Tuning an antibody Fv against the RNA-binding protein Hfq

Target, Hfq: MSNKGQLLQDPFLNALRKEHVPVSIYLVNGIKLQGNIESFDQYVVLLRNTVTQMVYKHAISTVVPARPVNFHPDAEASS

Starting Fv: VH: QITLKESGPTLVKPTQTLTLTCTFSGFSVSEPLVMVSWIRQPPGKALEWLALITWSDLKANNPSLKSRLTVTKDTSKNQVVLTMTNMDPVDTATYYCARMEPPFLAAYWGQGTLVTVSS VL: DIQMTQSPSSLSTSVGDRVTITCRASQGIGNKLAWYQQKPGKAPKLLIYEASKLQSGVASRFSGSGSGTDFTFTISSLQPEDVATYFCQQHLIVPVTFGQGTKLEIK

A model of the two together, with the target as the first chain:
């Protein structure tokens, strides 16, 4: 499995959501958002901090966890 | 042809709960990428976004009104429902529902319904 | 959240004049800025999205420009039917936010 900019892979996002890992989300225009992944679907991500923010996955360039996450593509299938 | 129509009470007393329904024609609220927002406008004032619900049932509320707002979807009736608790005279406004186009554009609007909050 | 500030709050000008309205975002939003026209008693109508793209069916006298935080809406030659209130909206991030509006009148 490659981590080369595949920021919106559902197993990765799900690991961040389940483990309540704080993230920084960088948008393609350089805006930085911070919070926890509350939820997501095929097209959008909900980010929670003091408020709930929603952005399209296509607007995201990078998702940076605040701490290392043990993540494997197959872990999503075991749910 | 895409149309939206708001329905519900036009007069509400302070402290009561407002329930508004948006009924859609020309599309289904369960279609991929469909998002519906509620937006209000007090007389002579700016537009204020209230809440949004997606085809996949993801939701977001205006943080200034957070716990007062609930948005739900009834796919069998092709409707979205807004509930707003503890109404106050300052909540008097025209309430619109709008279909959002990616990314977050209010491209189709209902005609709006004026809700007056008074004793 | 991202605050949107419009100027001027109102504007009175003559038919045929060039109209310019500005909108400023509190944070950079790239080109994700929309403009709406609202006539009294009516719902807003989307005119421009992504700062400069005209919505289908919108007259070519309407235009927009800008990126980042500073945006401009222009009517090249004001027509009588353009009397309305104009609003900007950032469309990058939910919660979406609107400008306060600019009321346009003909003197």

The site is mostly β-strand, centred on Hfq Q53 to Y56, with D41 and Y43 in a neighbouring loop. Antibody residues are marked HC (heavy chain) or LC (light chain) and numbered sequentially along each chain; unmarked residues belong to Hfq. All structures and binding outcomes here are computed, with no affinity measurements behind them. Each round starts from the parent sequence, the best design so far.

Round 1. What does HC T54D do in CDR-H2?

Prediction: Computed binding drops sharply. The threonine rests against Hfq M54, where a charged aspartate may be costly to bury, but no reliable pose emerges to check this.

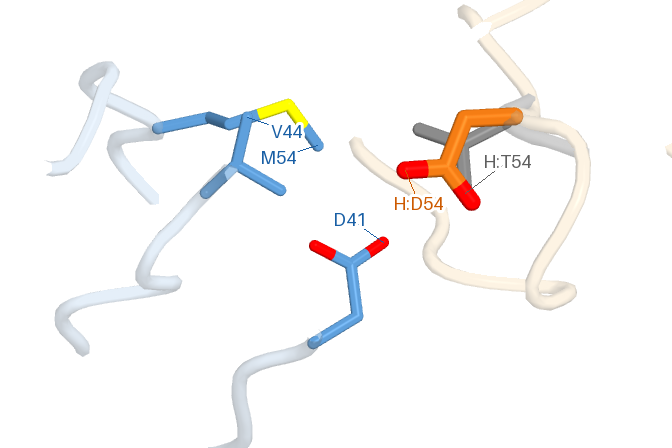
HC T54D overlaid on the parent pose (old side chain gray, new orange), with Hfq D41, V44 and M54 in blue. Only one of the repeated predictions is pictured each time, with dashes for its possible hydrogen bonds; the text counts only contacts that most of the models share.

Round 2. How does the neighbouring substitution HC W55Y fare?

Prediction: The modelled interface improves, and HC Y55 joins the parent sequence. Both rings lie against Hfq Y43, so the contacts leave the gain unexplained.

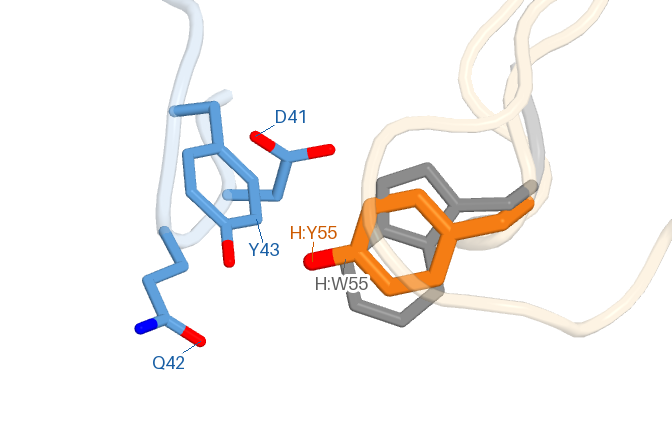
HC W55Y beside Hfq D41, Q42 and Y43.

Round 3. What follows from LC V94L in CDR-L3?

Prediction: Modelled binding is far weaker, with no dependable pose. The valine touches Hfq M54, and their backbones share a hydrogen bond. The longer leucine may fit this close pairing poorly.

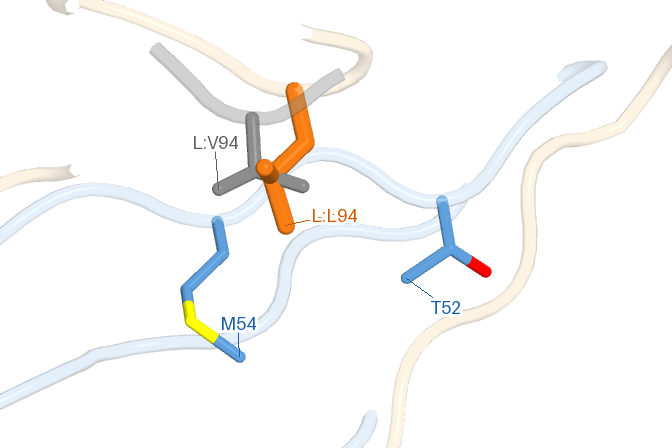
LC V94L overlaid on the parent pose, with Hfq T52 and M54.

Round 4. What happens with HC L33G + P102Y + P103M?

Prediction: Computed binding goes up, and all three substitutions carry forward. HC G33 largely withdraws from Hfq Y43, as HC Y102 does from Y56. However, HC M103 keeps the proline's Y56 contact and reaches H58, while HC Y55 gains D41. The flexible methionine may offset the losses, though no substitution is isolated here.

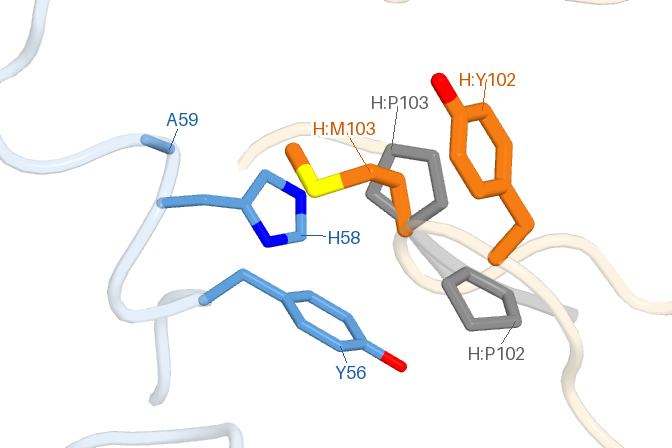
HC P102Y + P103M near Hfq Y56, H58 and A59.

Round 5. How does CDR-H3 respond to HC F104I?

Prediction: The modelled interface deteriorates. Phenylalanine spans Hfq M54, V55 and Y56, whereas isoleucine holds only Y56. New contacts elsewhere, including HC M35 with M54, apparently cannot replace the broad ring.

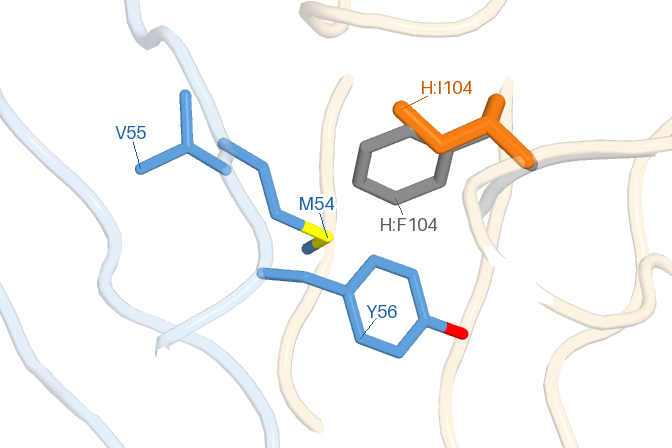
HC F104I with Hfq M54, V55 and Y56.

Round 6. What about HC T54Y + S56K + M103K?

Prediction: The set is expected to diminish binding greatly. HC Y54 trades Hfq M54 for V44 and a hydrogen bond to D41, while HC K56 loses the serine's bond to D41. HC K103 gives up H58 and only grazes Y56. HC Y55 also loses D41 and Y43, suggesting that its bulkier neighbours disturb CDR-H2.

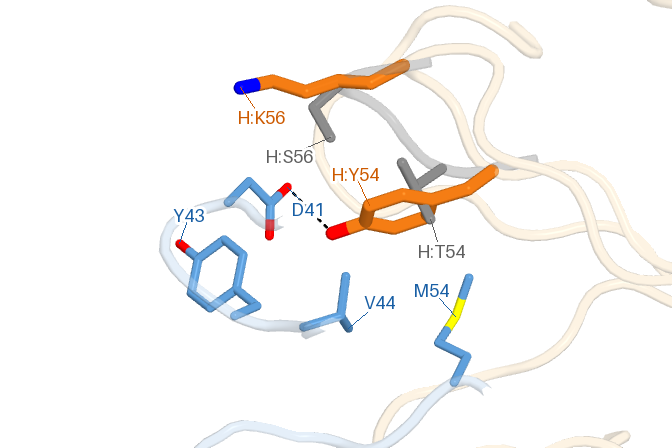
HC T54Y + S56K among Hfq D41, Y43, V44 and M54.

Round 7. Where does HC K59N + F104L lead?

Prediction: Computed binding falls steeply. HC position 59 stays peripheral, but HC L104 merely brushes Hfq M54, abandoning V55 and Y56. HC M103 also loses H58, and LC I93 loses V55. Removing the ring is the likelier cause.

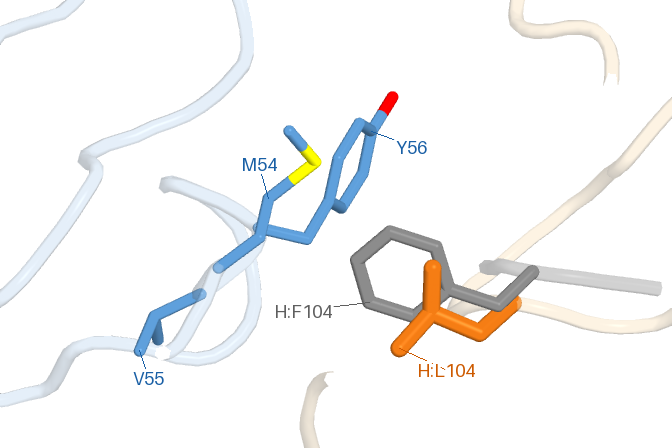
HC F104L with Hfq M54, V55 and Y56.

Round 8. What is the effect of HC F104A?

Prediction: Modelled binding is weaker. Alanine retains only Hfq Y56, and the pose shifts. New hydrogen bonds, from HC T54 to D41 and HC Y55 to the Q42 backbone, seem insufficient to repay the lost nonpolar contact.

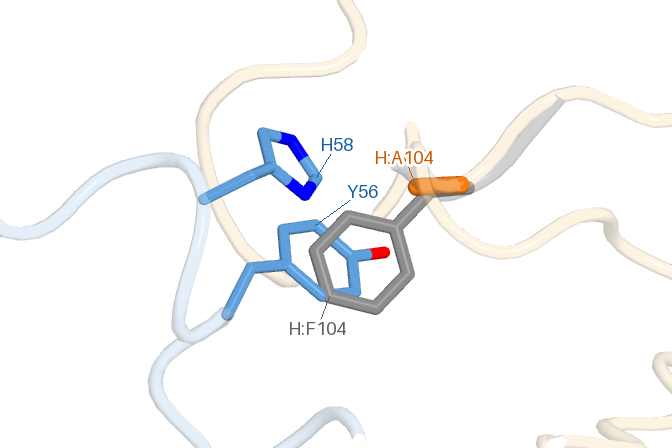
HC F104A near Hfq Y56 and H58, with the parent overlaid on the variant's pose.

Round 9. What does HC K59N do alone?

Prediction: Computed binding is about the same, and the parent sequence stays. Lysine and asparagine both just skim Hfq L46 and T52. This points to HC F104L as the main liability in round 7.

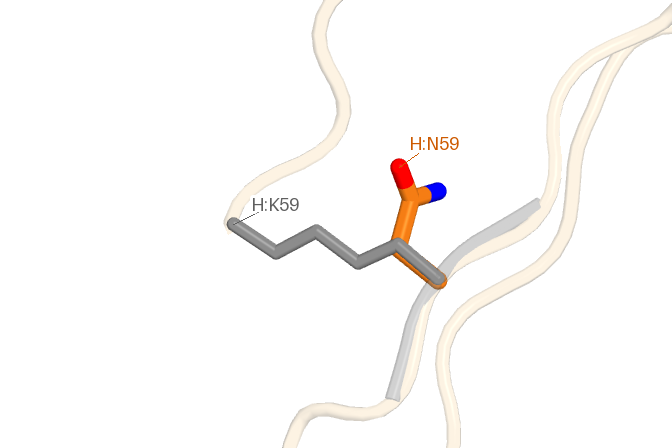
HC K59N, with no Hfq residue close enough to draw.

Round 10. How does HC F104Y + LC I29L + LC L92M compare?

Prediction: The modelled interface deteriorates severely. HC Y104 hydrogen-bonds to the Hfq M54 backbone but loses V55, and HC M103 loses H58. LC L29 remains marginal, while LC M92 keeps L27 and adds N29. The hydroxyl may reposition the ring, although the LC substitutions could share the blame.

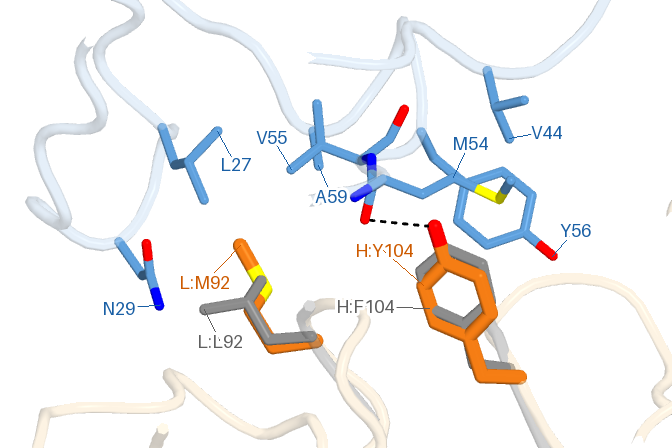
HC F104Y + LC L92M with Hfq L27, N29 and M54 to Y56.

Round 11. What comes of HC S56T + HC M103G + LC V94L?

Prediction: The trio is expected to destabilize the complex substantially. HC T56 preserves the hydrogen bond to Hfq D41, but HC G103 loses H58 and hardly reaches Y56. LC L94 still touches M54 but lacks the backbone hydrogen bond, a possible explanation for round 3 as well.

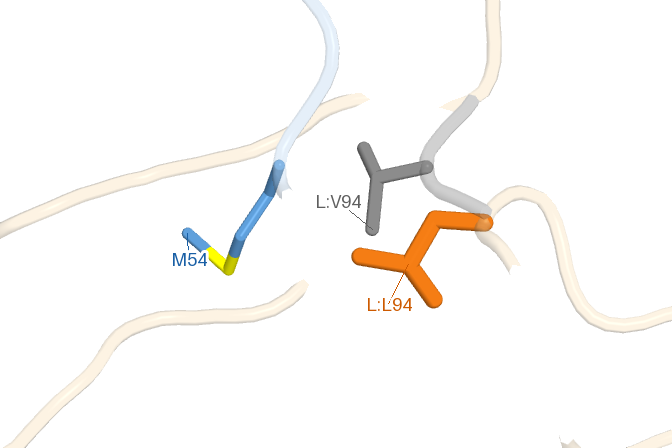
LC V94L beside Hfq M54.

Round 12. How does HC F104V perform?

Prediction: Computed binding goes far down. Like alanine, valine keeps Hfq Y56, loses M54 and V55, and shifts the pose. Hydrophobicity alone seems inadequate here, though the contacts do not explain why valine costs more than alanine.

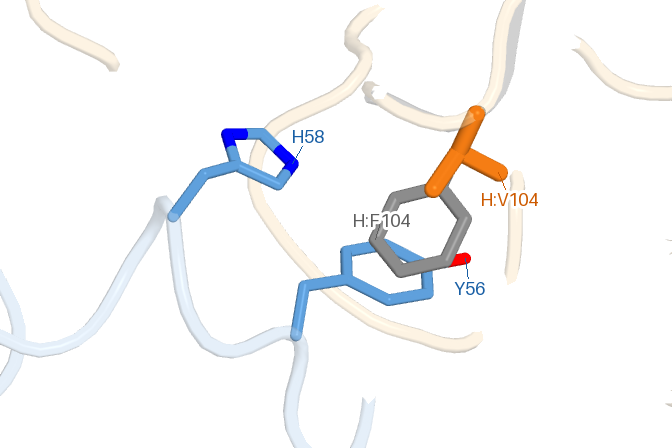
HC F104V near Hfq Y56 and H58, with the parent overlaid on the variant's pose.

Round 13. What does HC L52Q + T54L bring?

Prediction: The pair is expected to diminish binding. HC L54 keeps Hfq M54 and adds V44, but HC Q52 nearly loses M54. A polar amide may suit this greasy patch poorly, or the larger leucine may crowd it.

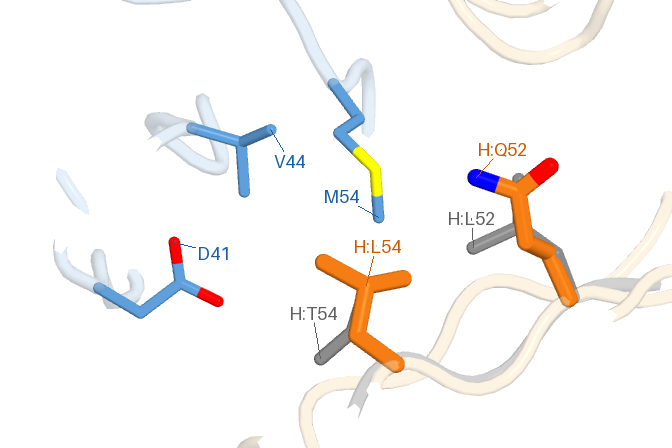
HC L52Q + T54L near Hfq D41, V44 and M54.

Round 14. What happens with HC M35L in CDR-H1?

Prediction: Modelled binding holds about level, so HC M35 stays. Both side chains lightly touch Hfq M54 and Y56, and methionine also grazes V44. Such loose contact probably accommodates either shape.

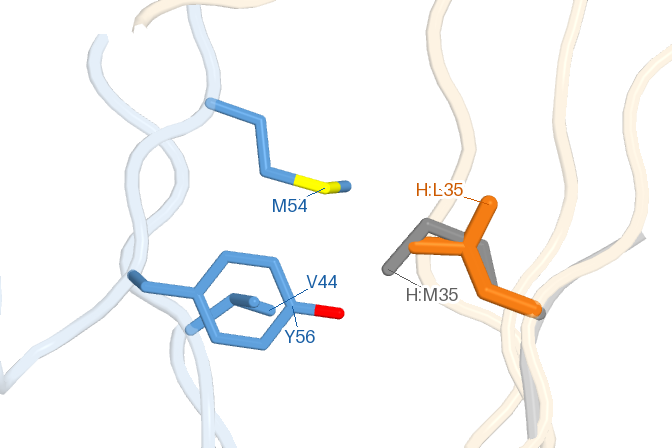
HC M35L with Hfq V44, M54 and Y56.

Round 15. How does HC L52I + Y102P fare?

Prediction: Computed binding is stronger, and both substitutions enter the parent sequence. The restored proline sits against Hfq Y56, which tyrosine scarcely reaches, while HC I52 eases away from M54. HC M35 settles against V44 and Y56, and LC G28 gains a backbone hydrogen bond to N29, though LC I93 loses Q53. Proline may steady CDR-H3, but either substitution could supply the gain.

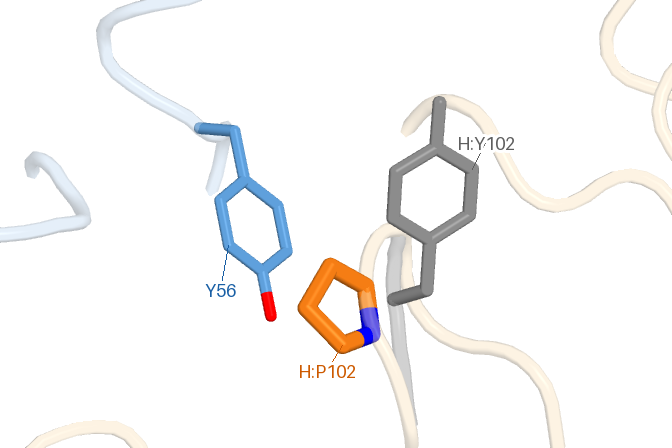
HC Y102P beside Hfq Y56.

Round 16. What results from HC I52L + HC M103P + LC H91Y?

Prediction: Computed binding goes down. HC L52 regains Hfq M54, HC P103 keeps Y56, and neither residue at LC position 91 makes a lasting Hfq contact. HC F104 loses V55, perhaps because the adjacent proline reshapes the loop, but the three effects cannot be separated.

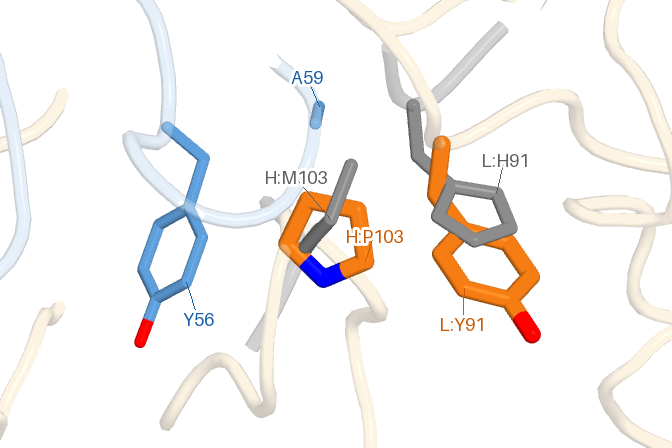
HC M103P + LC H91Y with Hfq Y56 and A59.

The best design overall comes from round 15. It differs from the start by HC L33G + L52I + W55Y + P103M, and its predicted binding is far stronger, with a confidently modelled interface.

Final Fv: VH: QITLKESGPTLVKPTQTLTLTCTFSGFSVSEPGVMVSWIRQPPGKALEWLAIITYSDLKANNPSLKSRLTVTKDTSKNQVVLTMTNMDPVDTATYYCARMEPMFLAAYWGQGTLVTVSS VL: DIQMTQSPSSLSTSVGDRVTITCRASQGIGNKLAWYQQKPGKAPKLLIYEASKLQSGVASRFSGSGSGTDFTFTISSLQPEDVATYFCQQHLIVPVTFGQGTKLEIK

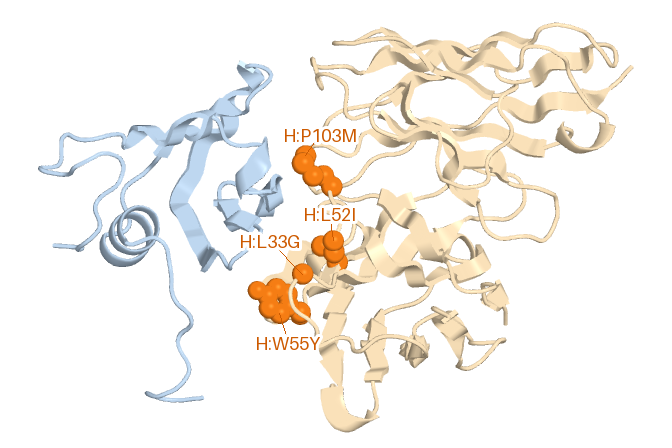
The final complex, with Hfq pale blue, the Fv pale orange and side chains that differ from the start as orange spheres.

The predictions favor a binder that covers Hfq M54 to Y56 with well-fitted nonpolar side chains. Phenylalanine at HC 104 spans all three residues and outranks every replacement tried, supported by proline at HC 102 and methionine at HC 103. Valine at LC 94 pairs with the M54 backbone, while LC L92 and LC I93 cover the hydrophobic patch around L27. Toward the D41 to Y43 loop, the models prefer tyrosine at HC 55, flanked by the small, neutral HC T54 and the hydrogen-bonding HC S56.

HC positions 35 and 59 tolerate the substitutions tried. The predictions argue against aliphatic residues at HC 104, leucine at LC 94 and aspartate at HC 54. Bulky residues at HC 54 and lysine or glycine at HC 103 also look unfavorable, although that evidence comes only from combined substitutions.